User: The target is a type I restriction modification DNA specificity domain-containing protein from Methylococcaceae.

Target sequence: MKLLKQIATIRAGHPFRGKIEEDPNGNARVIQMKDVDAERGVNWDSLVVTDLPGKKQPDWLKPGDLLFAARGNRNFALLLEEVPFDTVLSPHFFHLTVKREAKVLPGFLAWQVNQEPIQQYLQKSSHGSQVQAIGRQELENMALAIPPLEKQHAIVALNKTWQQQLRVMVALTDNMQRTMTGITRQLLRDN

Starting nanobody, numbered sequentially along the chain: EVQLVESGGGLVQTGDSLRLSCAASGSLDGLIEAAWFRQAPGKQRELVARVSSKGSTNYADFAKVRFTISRDTAKQTVYLQMSSLRPEDTAVYYCAVFVRGRNYWGQGTQVTVSS

Co-folded model of the target and the binder:
Amino acid sequence: MKLLKQIATIRAGHPFRGKIEEDPNGNARVIQMKDVDAERGVNWDSLVVTDLPGKKQPDWLKPGDLLFAARGNRNFALLLEEVPFDTVLSPHFFHLTVKREAKVLPGFLAWQVNQEPIQQYLQKSSHGSQVQAIGRQELENMALAIPPLEKQHAIVALNKTWQQQLRVMVALTDNMQRTMTGITRQLLRDN
Amino acid sequence: EVQLVESGGGLVQTGDSLRLSCAASGSLDGLIEAAWFRQAPGKQRELVARVSSKGSTNYADFAKVRFTISRDTAKQTVYLQMSSLRPEDTAVYYCAVFVRGRNYWGQGTQVTVSS
Repeated sequence: MKLLKQIATIRAGHPFRGKIEEDPNGNARVIQMKDVDAERGVNWDSLVVTDLPGKKQPDWLKPGDLLFAARGNRNFALLLEEVPFDTVLSPHFFHLTVKREAKVLPGFLAWQVNQEPIQQYLQKSSHGSQVQAIGRQELENMALAIPPLEKQHAIVALNKTWQQQLRVMVALTDNMQRTMTGITRQLLRDN
Repeated sequence: EVQLVESGGGLVQTGDSLRLSCAASGSLDGLIEAAWFRQAPGKQRELVARVSSKGSTNYADFAKVRFTISRDTAKQTVYLQMSSLRPEDTAVYYCAVFVRGRNYWGQGTQVTVSS
């Protein structure tokens, strides 16, 4: 068992003073809680564009980083396999980067954080009764099982197959709903 | 898969103009953003300009007045019009796109501006 702080760097999301002011010609995209779904990932089309003042380099997201949703009705991790250029996280997230020496696949880390044992830890560690809020210390002290890389690759591959099957099932459900809507409209219109 | 090929670079004089082109093979359906970056010898890569799928543009300070990014959606081509070139604009210019959750990069085209 290893602690998350031994495996990854943990940085807070970008510190905004208040509401993020939209600027279509701004220099940054911001991932907010409304843009993220644990199962569907990031809705890249909905990201707000804003201007980040100052000359200091923001904590830009890089391909292979993870976000951790530290607030909201669920706490979860997402792997960001790719990101648009000049993208940051809002303060409701932590920015995780797997340390090179840790011998942990980012996809495996995201998968394990989202599994039942870790989710139980997060529930017990959350602050507040209605909104699950996880602090830096609780995140740092998250204990993870780290198998050899070969097993991590196998788990990541299996999870990818599962996600593909889930997408097919959702598409079939959507098609069935469209079919029912079409039949209903036909029946109602033929008079 | 998307592949990007830049063209239009070369050796020019101070004050000249150049138009860089970036042609995409493979579909750009689902494009979020296209961008030009540059990297001078011994320096880090830096953003020059970007354009979103909705047409919003953003430029680095050095480029705001002199450079224009544009797209031809039908040809799947991204352009960088560079005017009033200076020796400090000498660099390899890279095209990049973010499409369906992935970044794709071209191999770059050299721009050299002599005094």

Every structure and binding outcome here is a prediction from computer modelling, with nothing measured.

The first design has the mutation N58D, in the binder's CDR2. What does it do?

Model: The starting nanobody cannot be placed reliably on the target, so N58 has no known contacts. The mutation is predicted to diminish binding. The variant's position is just as uncertain, leaving no structural explanation, and the starting nanobody remains the parent sequence.

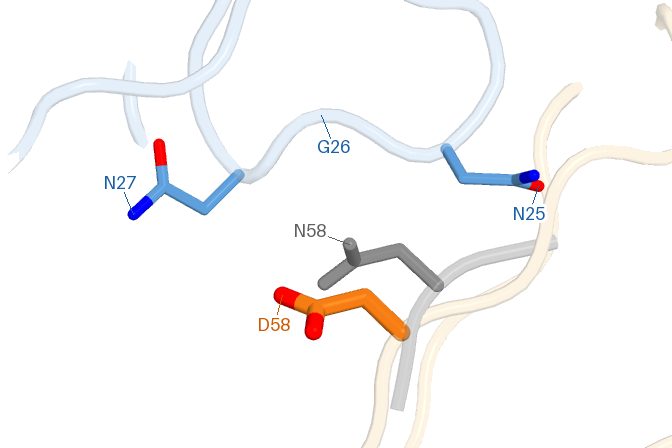
Binder mutation N58D near target N25, G26 and N27, with the old side chain gray, the new one orange and target residues blue. In every panel, a dashed line is a polar contact in that particular model; only those that persist from model to model count as bonds in the text.

User: What about I32Q, in CDR1?

Model: I32 likewise has no partners that can be assigned yet. This design comes out behind in the prediction and is dropped. It trades a hydrophobic side chain for a polar one, but without a dependable model of the complex, the cause is unclear.

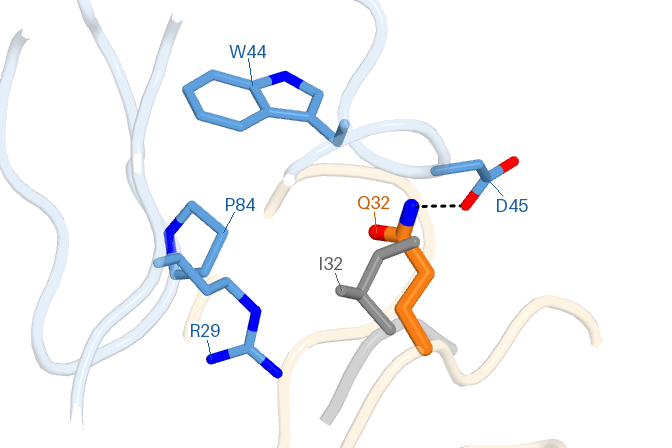
Binder mutation I32Q with target R29, W44, D45 and P84.

User: And K54I, in CDR2?

Model: What K54 touches is also unknown. Predicted binding stays about the same. Removing the positive charge does not settle the nanobody into a clear position, and the parent sequence keeps its lysine.

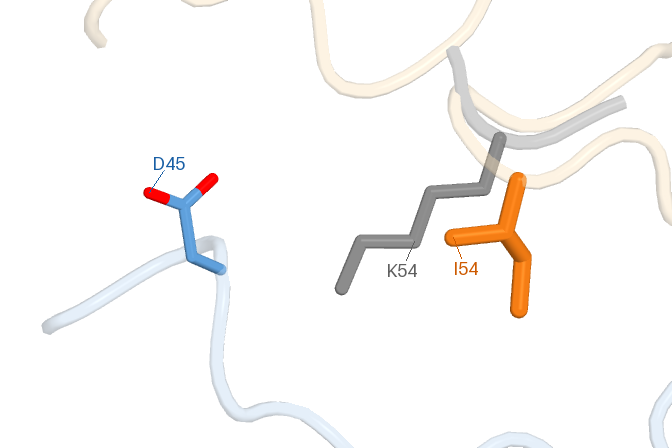
Binder mutation K54I with target D45.

User: How does F98Y, in CDR3, fare?

Model: F98 has no trustworthy contacts in the starting model. Adding a hydroxyl to its ring is predicted to diminish binding. The placement remains unresolved, so contacts cannot explain the result, and F98 stays.

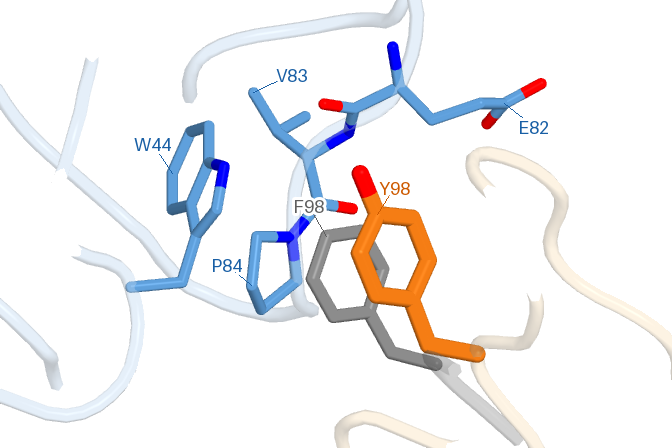
Binder mutation F98Y with target W44, E82, V83 and P84.

User: What happens with N58Y?

Model: The parent sequence still has N58, with no defined partners. Tyrosine is predicted to boost binding, and the nanobody now takes a well-defined position, with Y58 lying against the target's loop residues G26 and N27. Glycine leaves the backbone exposed, and a flat ring can plausibly cover that surface better than the short asparagine or aspartate. This design becomes the parent sequence.

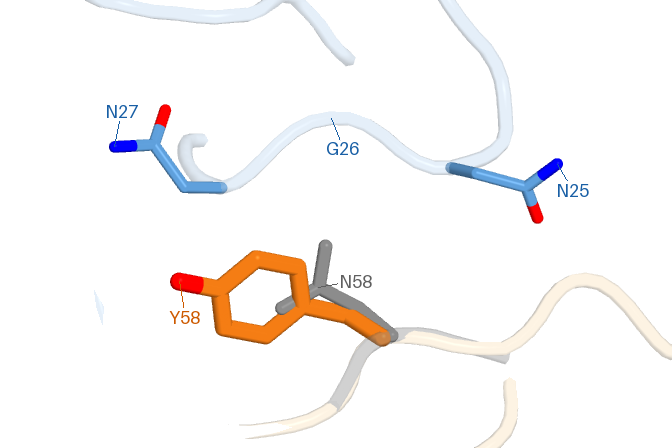
Binder mutation N58Y with target N25, G26 and N27.

User: What does I32M do on that background?

Model: Here the binder's I32 rests against W44 and D45, in a target helix. Methionine comes out behind in the prediction, and the complex loses its clear arrangement. With glutamine also disfavored earlier, the position may suit a compact, branched hydrophobic side chain better than a long, flexible one. I32 is retained.

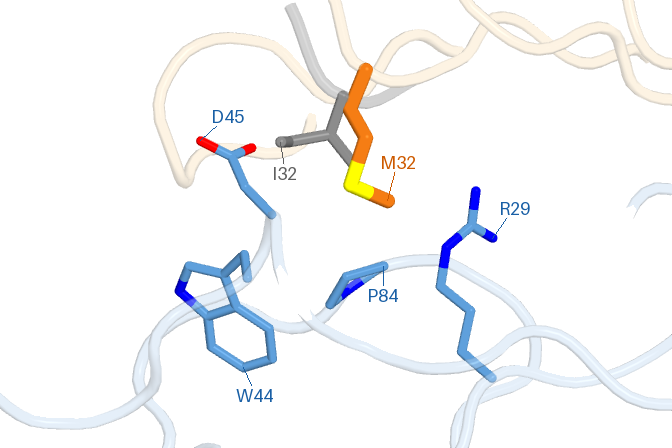
Binder mutation I32M with target R29, W44, D45 and P84.

User: What about S52L and Y58F together, both in CDR2?

Model: The binder's S52 only grazes target R29, while Y58 lies against G26 and N27. The pair is predicted to boost binding, and both mutations enter the parent sequence.

L52 makes light contact with target P24, R29 and V49, and F58 keeps the tyrosine's partners. Elsewhere, binder N103 gains a hydrogen bond to target E82, while binder R50 loses its hydrogen bond to the N27 backbone and its salt bridge with D86. Leucine may fill a partly nonpolar gap, but this comparison alone cannot credit either mutation.

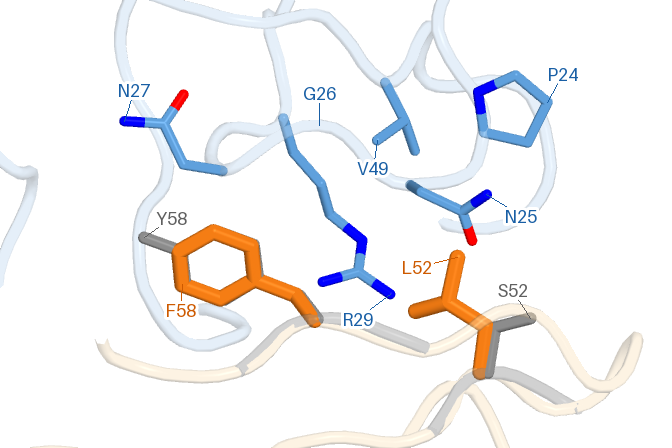
Binder mutations S52L and Y58F with target P24, N25, G26, N27, R29 and V49.

User: What is the effect of R50T, also in CDR2?

Model: The binder's R50 hydrogen-bonds to the backbone of target G26, and it sits close to another positive charge, target R29. Threonine falls far behind in the prediction, with no reliable placement left. It is probably too short to reach that backbone, and the arginine's interactions seem to outweigh any repulsion from R29. R50 stays.

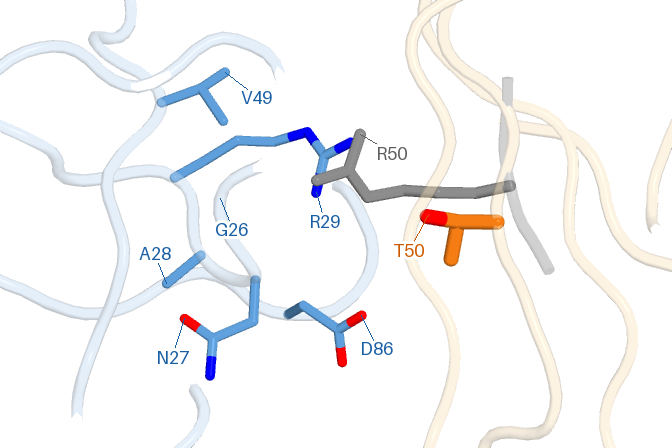
Binder mutation R50T with target G26, N27, A28, R29, V49 and D86.

User: And R102G, in CDR3?

Model: The binder's R102 just brushes target E82. Glycine is predicted to diminish binding sharply, and the model no longer settles on a position. So faint a contact does not explain so large an effect. Arginine may offer longer-range attraction to the acidic E82, or glycine may make CDR3 too flexible. The parent sequence is unchanged.

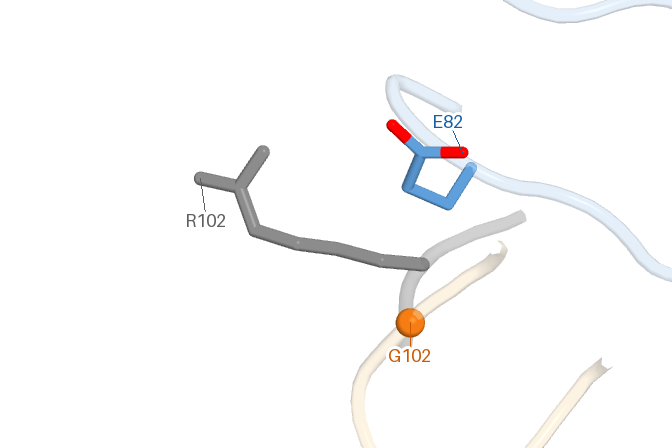
Binder mutation R102G with target E82.

User: How does a design with E33W in CDR1 and F98R in CDR3 compare?

Model: The binder's E33 touches target R29 and F85, forming a salt bridge with the former and a hydrogen bond to the backbone of the latter. F98 nestles against target W44, E82, V83 and P84. The design comes out far behind in the prediction, cannot be placed with confidence, and is set aside. Tryptophan may crowd a polar site, and arginine brings a charge to a largely hydrophobic patch. Either or both could be responsible.

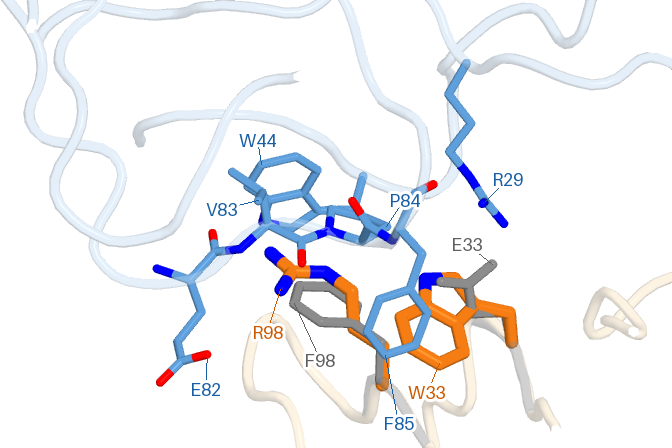
Binder mutations E33W and F98R, overlaid on the parent sequence's pose, with target R29, W44, E82, V83, P84 and F85.

User: What if F58Y puts the tyrosine back?

Model: The binder's F58 lies against target G26 and N27. Restoring the hydroxyl is predicted to boost binding, making this the new parent sequence. Y58 rests on N27 with no new hydrogen bond, so the contacts do not account for the gain, though a more polar ring may suit this polar loop.

The result also clarifies the earlier pair. This design differs from the N58Y design only by S52L and is ahead of it in the prediction, so the leucine is favorable in its own right.

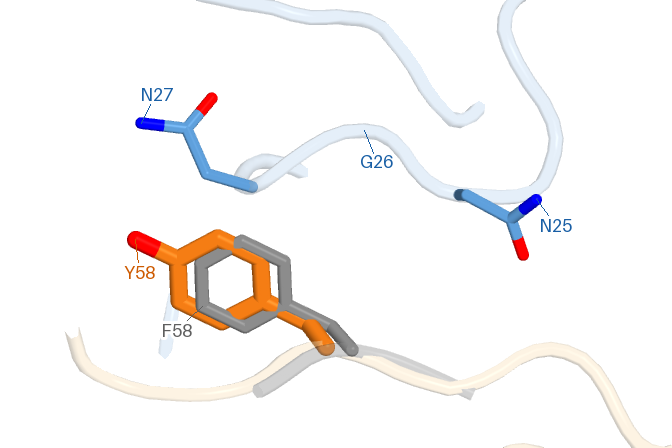
Binder mutation F58Y with target N25, G26 and N27.

User: What comes of S56G, in CDR2, combined with F98G?

Model: The binder's S56 touches target P24 and hydrogen-bonds to its backbone, while F98 sits against W44, E82, V83 and P84. Together the mutations are predicted to diminish binding greatly, and no dependable arrangement emerges. Removing both side chains presumably gives up the hydrogen bond and the ring's packing, and may loosen the loops. Their separate effects cannot be told apart, and neither is kept.

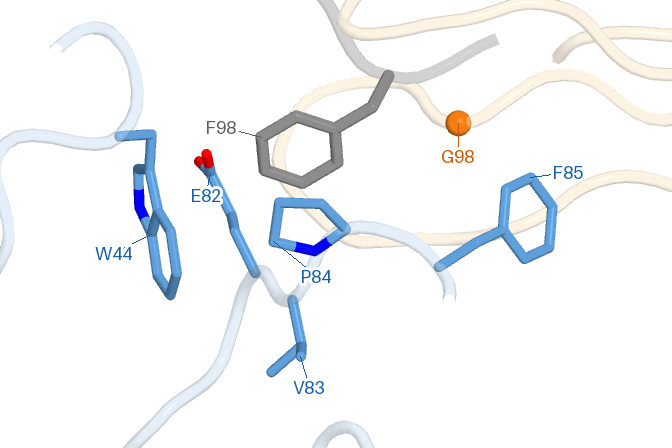
Binder mutation F98G with target W44, E82, V83, P84 and F85.

User: What about E33Q?

Model: In the parent sequence, E33 forms a salt bridge with target R29, touches P84 and F85, and hydrogen-bonds to the F85 backbone. Glutamine comes out ahead in the prediction and is carried forward.

Q33 still touches F85 and now hydrogen-bonds to target D86, while the salt bridge is gone. A likely reason is that glutamate's negative charge is uncomfortable near D86, whereas a neutral amide of similar size can donate a hydrogen bond to it. A salt bridge is worth weighing against the other charges around it.

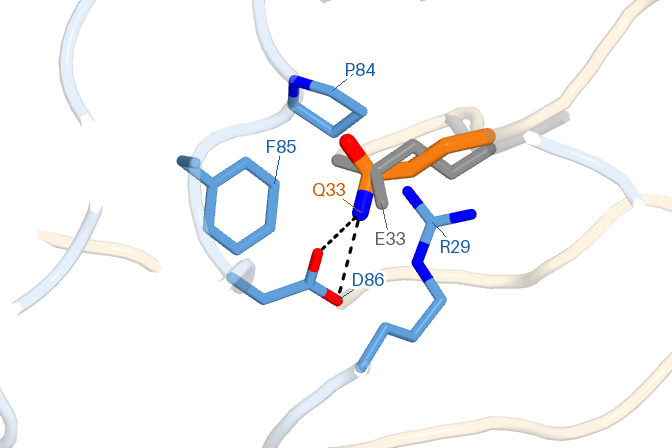
Binder mutation E33Q with target R29, P84, F85 and D86.

User: How does F98L do?

Model: The binder's F98 still contacts target W44, E82, V83 and P84. Leucine is predicted to diminish binding by a wide margin, and the nanobody's position becomes uncertain. Hydrophobicity alone appears insufficient here: a smaller, branched side chain probably cannot match a flat ring against tryptophan and proline. The parent sequence keeps F98.

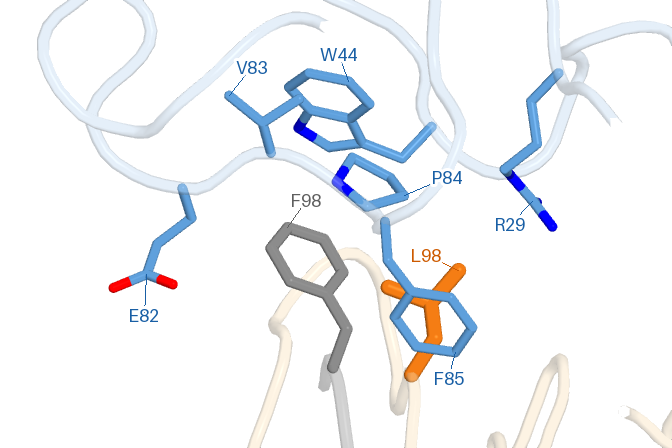
Binder mutation F98L with target R29, W44, E82, V83, P84 and F85.

User: And F98Y together with N103L, both in CDR3?

Model: F98 occupies that same patch. The binder's N103 hydrogen-bonds to target E82 through both backbone and side chain, and also to the V83 backbone. This design lands far behind in the prediction and is not adopted.

Y98 keeps the ring's contacts and adds hydrogen bonds to W44 and the E82 backbone. L103 retains its backbone bond to E82 and touches target F85, but loses asparagine's side-chain bonds. Around F85, binder A96 and W105 gain contact and Q33 bonds to its backbone, while L47 and R50 lose contact.

The lost polar bonds and this rearrangement may outweigh the gains. F98Y was also unfavorable alone, though in a nanobody with no clear placement, so the loss cannot be pinned on N103L.

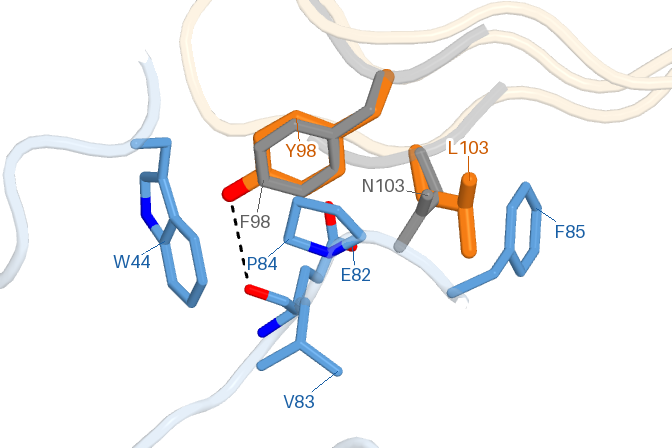
Binder mutations F98Y and N103L with target W44, E82, V83, P84 and F85.

User: What does F98W do?

Model: It replaces the phenyl ring against target W44, E82, V83 and P84 with a larger ring system. Tryptophan is predicted to diminish binding strongly, so F98 stays. W98 touches the same residues, while binder T57 gains a backbone hydrogen bond to target N25 and L52 loses contact with R29. These shifts do not clearly explain the size of the drop, though the extra bulk may push the nanobody out of its best fit.

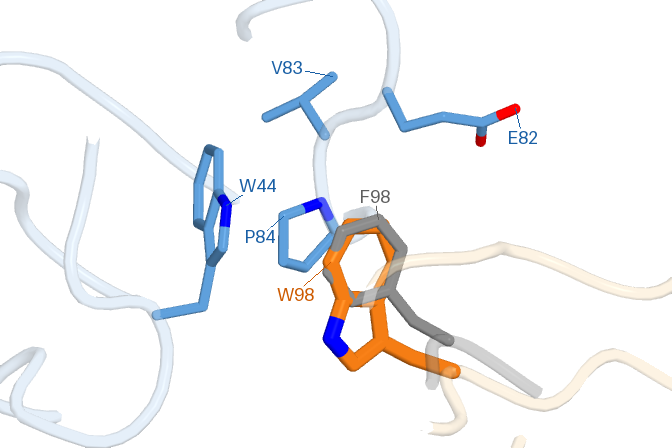
Binder mutation F98W with target W44, E82, V83 and P84.

User: Which design is best overall, and what does this target want from a binder?

Model: The best carries E33Q, S52L and N58Y. It comes out far ahead of the start in the prediction, with a confidently modelled interface.

Final sequence: EVQLVESGGGLVQTGDSLRLSCAASGSLDGLIQAAWFRQAPGKQRELVARVLSKGSTYYADFAKVRFTISRDTAKQTVYLQMSSLRPEDTAVYYCAVFVRGRNYWGQGTQVTVSS

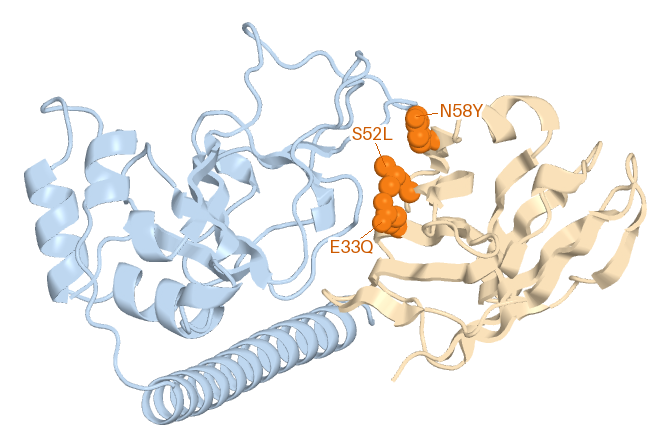
The whole final complex, with the target pale blue, the binder pale orange and side chains that differ from the start as orange spheres.

The predictions favor close hydrophobic fit around the target's W44 and its E82 to F85 loop. Binder position 98 prefers phenylalanine, with smaller and larger replacements both disfavored, and position 32 suits a branched isoleucine beside W44 and D45. Target F85 is surrounded by binder Q33, A35 and R50 and the framework residues F37 and L47, although A35, F37 and L47 are untested.

Along the target's P24 to R29 stretch, the predictions favor tyrosine at binder position 58 against N27, leucine at 52 against R29, and a long arginine at 50, which reaches both the G26 backbone and D86. Position 33 does best with a neutral amide that bonds to D86. Binder S56 and N103 supply hydrogen bonds, to P24 and to E82 and V83 respectively, and look worth keeping, though each is changed only alongside position 98.

The predictions argue against replacing F98, putting long flexible side chains at 32, shortening R50, turning R102 into glycine, or placing a negative charge at 33 or 58.